Q: How can a nanobody grip a surface where hydrophobic side chains lie among charged and polar ones? That is the problem at this site on a CRM domain-containing protein from Gammaproteobacteria.

The target is: MTANNHYQKDVMTQLSNNQVKFLRGKAHSLKPIVMVGANGVTDNVLEEINIALNHHELIKIKVRAEEREDKQAMIDHICQQTKAAKIQVIGHNLSIYRKSANPKIILPK

The starting binder is: QVQLQESGGGLVQAGGSLRLSCAASGSTDGIFFTGWYRQAPGKEREFVAAITPDGETYYRDSVKGRFTISRDNAKNTVYLQMNSLKPEDTAVYYCAAKVETDDEYKNYWGQGTQVTVSS

Co-folded model of the target and the binder:
Amino acid sequence: MTANNHYQKDVMTQLSNNQVKFLRGKAHSLKPIVMVGANGVTDNVLEEINIALNHHELIKIKVRAEEREDKQAMIDHICQQTKAAKIQVIGHNLSIYRKSANPKIILPK
Amino acid sequence: QVQLQESGGGLVQAGGSLRLSCAASGSTDGIFFTGWYRQAPGKEREFVAAITPDGETYYRDSVKGRFTISRDNAKNTVYLQMNSLKPEDTAVYYCAAKVETDDEYKNYWGQGTQVTVSS
């Protein structure tokens, strides 16, 4: 069943500052669920990210790049392609959020 | 650790059907999703389908409506029913599982099973 993926992927996630702060607090304890390495942000990596976002809504991704500029470009590409909000970047760890069709995280106002 | 064993590949004429199986053994409690990837000669491995423990399914657009992924929890086995096969579906099909461990998530892969679709 993939109908809900189309709806969620078409709308870029918009969050208030308070919601971002709340999500940053929750992201601290997450384990990286997807690794982006030497092959970059491939279609396979994007599909894994989409599955993880649908299931968890808030996920941590490890982004390995030689240069800071390459890392930033990968991060921007991930967020653009998945329509997820960038929550936090600490070192190589990117946390992103996207509301799923069956919401799991209750956001504050 | 998780071990994955694929079966069900073979030669079939275009328009035909095959059913692939992926039996998981070992420490299967942490499986986040199980899925199928395929790789044709000279091409990169590509995602085909996946199923999560709560039964959500995901498909590559080119196989939607033709392929169905399902799971038998009693047998720790994931199936890929492939209908209306086309020559472009020819590839080695790999079962993969993403498994949560104490420190991280790890990917485990099967050995692969050949699917050949003749015109």

A: It has to cover nonpolar surface while finding partners for the polar groups it buries. Every structure here, and every verdict on binding, is computed rather than measured. Numbering runs sequentially along each chain, not by an antibody scheme.

Q: Does Thr101→Gly, in the binder's CDR3 loop, weaken the interaction?

A: No, the predicted interaction tightens. The backbone hydrogen bond to target Lys31 survives, while binder Lys98 gains contact with target Ile33, and binder Glu104 with target Pro32 and Met35. Glycine's flexibility may let the loop settle closer. This mutant becomes the incumbent, the design that further mutations build on.

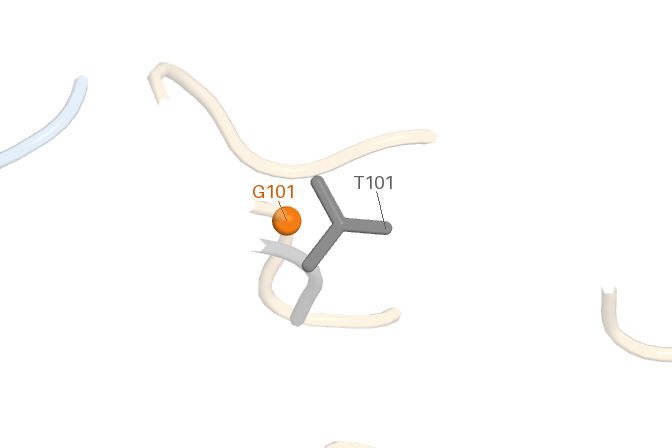
Thr101→Gly, with the old side chain gray and the new residue orange; target residues, blue in close-ups, are too distant to appear. Each close-up shows one of several predicted models, with close polar atoms joined by dashes; a bond that most other predictions lack is treated as absent in the text.

Q: Is Tyr105→Asp, also in CDR3, something I'd regret ordering?

A: Probably; predicted binding gets far worse. The tyrosine lies against target Lys31 and Ile33, and its backbone hydrogen-bonds to that of target Pro32. The mutant cannot be placed reliably, but a small, charged side chain is presumably poor cover for that nonpolar surface.

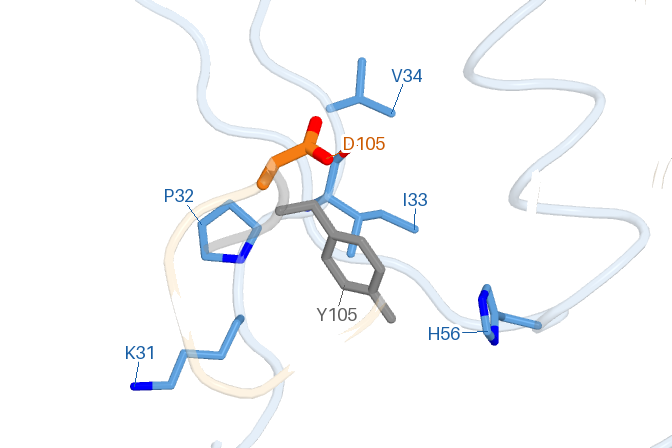
Tyr105→Asp beside target Lys31, Pro32, Ile33, Val34 and His56.

Q: Does Tyr105→Trp make the association less stable?

A: Yes, the modelled association becomes less stable. Tryptophan keeps the tyrosine's contacts, and binder Lys98 adds close contact with target Glu48, so the contacts don't explain the loss.

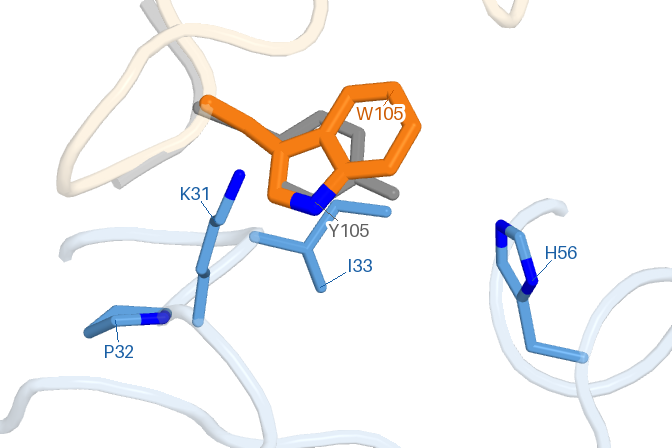
Tyr105→Trp beside target Lys31, Pro32, Ile33 and His56.

Q: Does Phe32→Tyr, in CDR1, weaken the interaction?

A: Yes, it is predicted to weaken it greatly. The phenylalanine nestles among target Ile33, Ile51, Ala52, His55 and His56, where a loop meets a helix. No dependable arrangement emerges for tyrosine, whose hydroxyl may lack room or a hydrogen-bonding partner there.

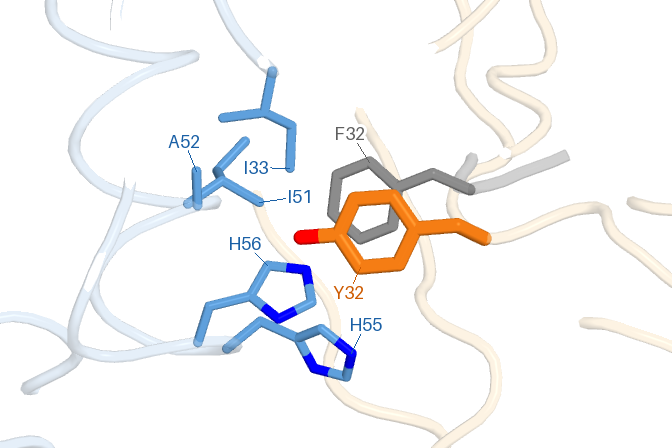
Phe32→Tyr among target Ile33, Ile51, Ala52, His55 and His56.

Q: Would I regret ordering Lys98→His, in CDR3?

A: Probably; expected binding is much worse. The lysine touches target Ile33, hydrogen-bonds to its backbone and forms a salt bridge with target Glu48. The mutant's placement is uncertain, but histidine, shorter and mostly neutral, seems unlikely to span those partners.

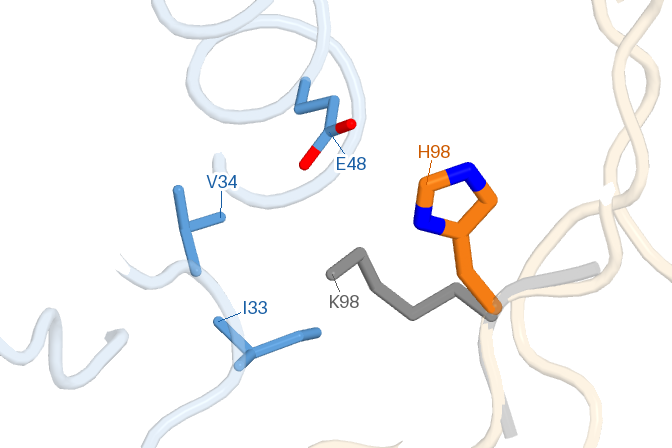
Lys98→His, laid onto the earlier design's pose, with target Ile33, Val34 and Glu48.

Q: Does Phe32→Thr destabilize the association?

A: Yes, computed stability falls sharply, and no trustworthy pose is found. Threonine is probably too small and polar to replace a ring reaching from target Ile33 to His55 and His56.

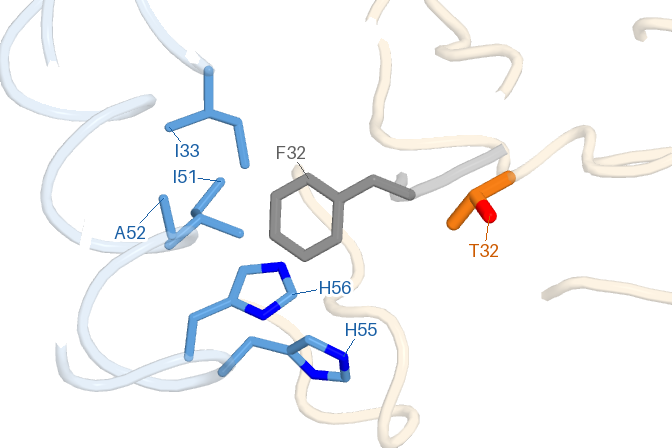
Phe32→Thr, laid onto the earlier design's pose, with target Ile33, Ile51, Ala52, His55 and His56.

Q: Does Asp103→Glu, in CDR3, loosen the interaction?

A: No, the modelled interaction tightens. Either residue only grazes target Lys31 and Pro32, so the contacts don't show why the longer acid helps. Glu103 joins Gly101 in the incumbent.

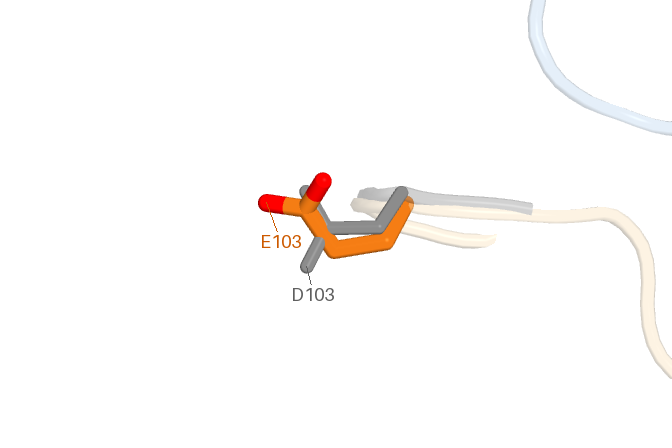
Asp103→Glu, with no target residue near enough to draw.

Q: Is Gly30→Arg, in CDR1, an order I'd regret?

A: No, it improves predicted binding. Glycine has no lasting target contact, and arginine brings its positive charge near that of target Lys31, which is ordinarily unfavorable. However, binder Phe33 gains contact with target Ile51, so the benefit may come from an adjustment of the loop. The incumbent now carries Arg30 too.

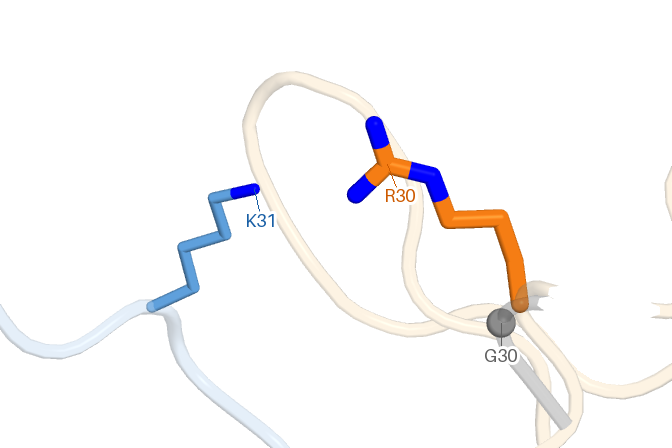
Gly30→Arg near target Lys31.

Q: Does Glu100→Asp, in CDR3, make the complex less stable?

A: Yes, the predicted complex is far less stable. Glutamate both rests against target Lys31 and forms a salt bridge with it; aspartate keeps only the bridge. The shorter side chain may strain the loop to reach its partner, though the contacts alone hardly explain so large a loss.

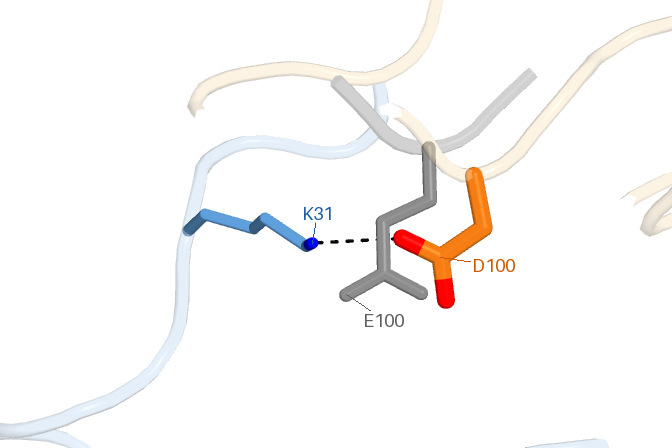
Glu100→Asp beside target Lys31.

Q: Does Phe32→Arg weaken the interaction?

A: Yes, the computed interaction weakens severely. Arginine makes no stable contact in place of the ring's, and the binder shifts. Its Phe33 meets target His55 and His56, and its Thr52 meets His55. Meanwhile binder Tyr37 and Phe47 lose their hold on target Asn44, and binder Tyr58 its hydrogen bond to target Asn54. Burying a charge in the ring's niche is probably too costly.

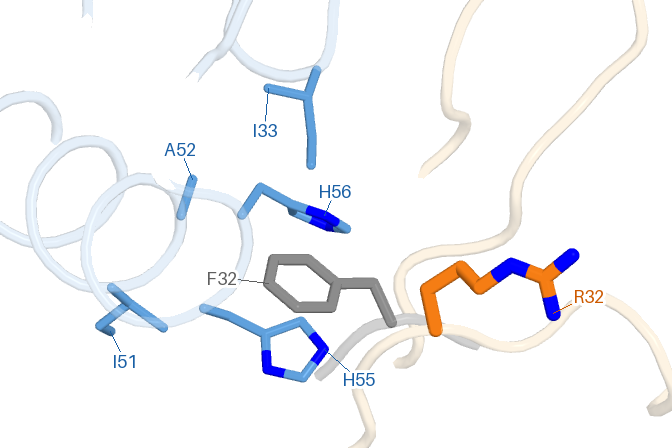
Phe32→Arg with target Ile33, Ile51, Ala52, His55 and His56.

Q: Would I be sorry to order Tyr58→Trp, in CDR2?

A: Probably; modelled binding gets far worse. Both rings lie against target Ile51 and Asn54, but tryptophan loses the hydrogen bond to Asn54. That suggests the tyrosine hydroxyl matters, although extra bulk could also hurt.

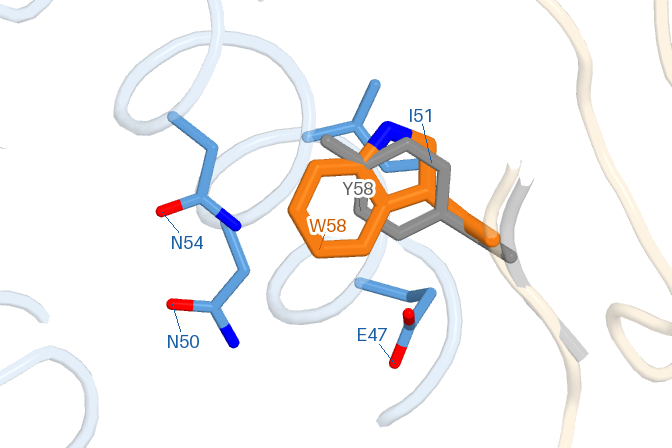
Tyr58→Trp beside target Glu47, Asn50, Ile51 and Asn54.

Q: With Arg30 and Glu103 now in the binder, does Tyr105→Trp make the association less stable?

A: Yes, predicted stability drops. Tryptophan still touches target Lys31 and Ile33 and also reaches His56, but the backbone hydrogen bond to target Pro32 disappears. Binder Glu104 loses its contact with that proline and its salt bridge to target Lys62. The larger ring may fit this stretch of loop less well.

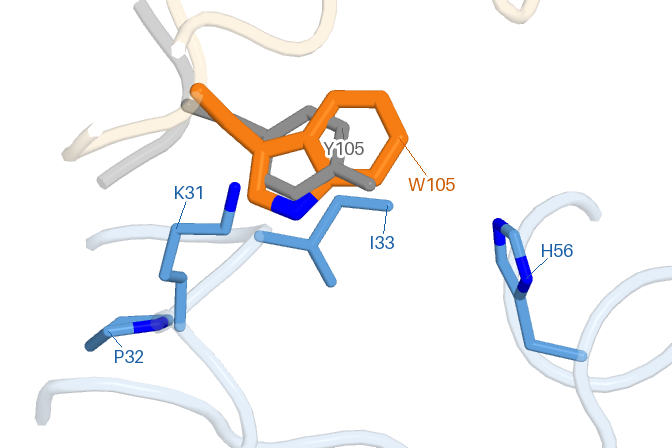
Tyr105→Trp with target Lys31, Pro32, Ile33 and His56.

Q: Does Phe32→Lys weaken the interaction?

A: Yes, the expected interaction is much weaker. Lysine finds no steady partner, and the binder shifts as it does with arginine, gaining contacts at target His55 and His56 while losing hydrogen bonds to Asn44 and Asn54. A flexible cation again seems a poor substitute for the ring.

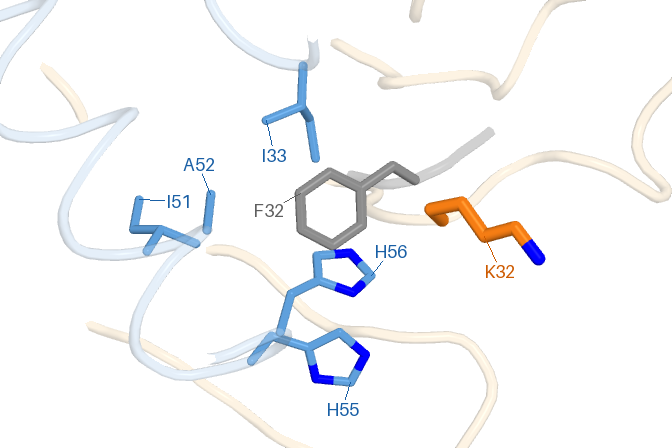
Phe32→Lys with target Ile33, Ile51, Ala52, His55 and His56.

Q: Is Asp54→Thr, in CDR2, something I'd regret?

A: Not really; predicted binding is about the same. Threonine stays against target His55 but gives up aspartate's hydrogen bond to it, which suggests that bond adds little. The incumbent keeps Asp54.

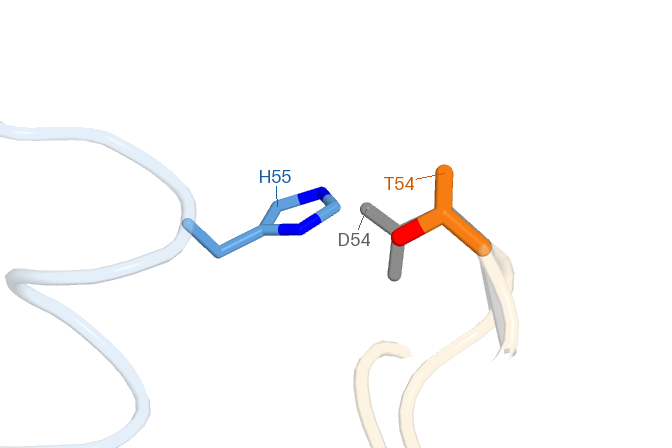
Asp54→Thr beside target His55.

Q: Does Glu100→Ala destabilize the complex?

A: Yes, the modelled complex is less stable. Alanine loses both the salt bridge and the close contact with target Lys31. Yet it costs less than aspartate, so charge alone cannot be the explanation; a poorly placed acid may be worse than none.

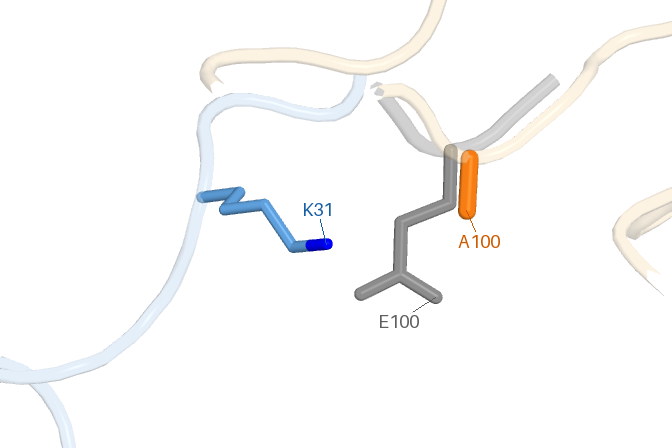
Glu100→Ala near target Lys31.

Q: Does Phe32→Thr weaken the interaction in the present incumbent?

A: Yes, the predicted weakening is large. Threonine merely brushes target His55 and His56, abandoning Ile33, Ile51 and Ala52. Binder Phe33 and Thr52 pick up target His55, and binder Glu56 forms a salt bridge with target Lys104. But binder Tyr37 leaves target Asn44, and binder Tyr58 loses its hydrogen bond to target Asn54. The ring appears to keep the wider interface aligned.

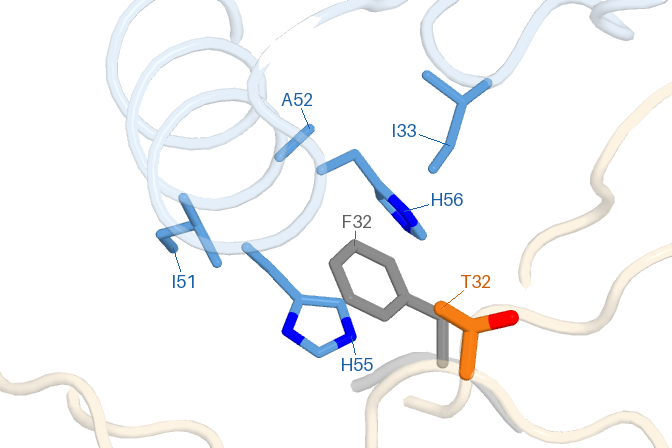
Phe32→Thr with target Ile33, Ile51, Ala52, His55 and His56.

Q: Which design comes out best?

A: The one combining Gly30→Arg, Thr101→Gly and Asp103→Glu, which is predicted to bind far better than the start, with a confidently modelled interface.

Its sequence is: QVQLQESGGGLVQAGGSLRLSCAASGSTDRIFFTGWYRQAPGKEREFVAAITPDGETYYRDSVKGRFTISRDNAKNTVYLQMNSLKPEDTAVYYCAAKVEGDEEYKNYWGQGTQVTVSS

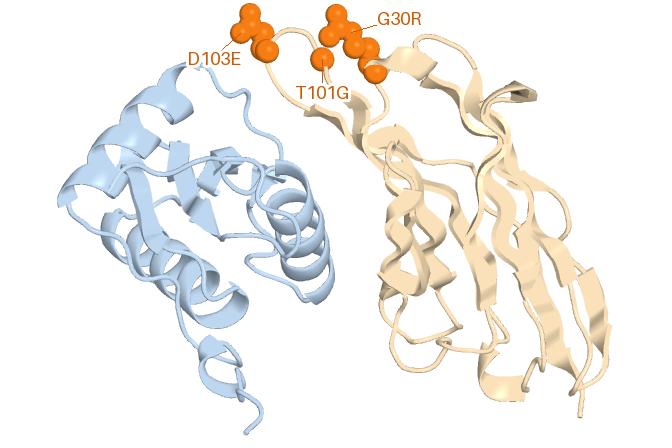
The final complex, with the target pale blue, the binder pale orange and side chains that differ from the start as orange spheres.

Q: What does this target want from a binder?

A: The predictions favor phenylalanine at binder position 32, seated between target Ile33 and the helix bearing Ile51 and His55. They favor tyrosine at 58, hydrogen-bonded to target Asn54, and at 105, covering target Lys31 and Ile33. Long charged side chains suit CDR3, with Lys98 pairing with target Glu48 and Glu100 with target Lys31. Binder framework residues Tyr37, Arg45 and Phe47 hold target Asn44, though no mutant tests them.

Around that core, the predictions prefer binder Arg30, Gly101 and Glu103, perhaps for indirect reasons, and tolerate threonine at 54. They disfavor a hydroxyl or positive charge at 32, tryptophan at 58 or 105, aspartate at 105, histidine at 98, and a shorter side chain at 100, even one that keeps the charge.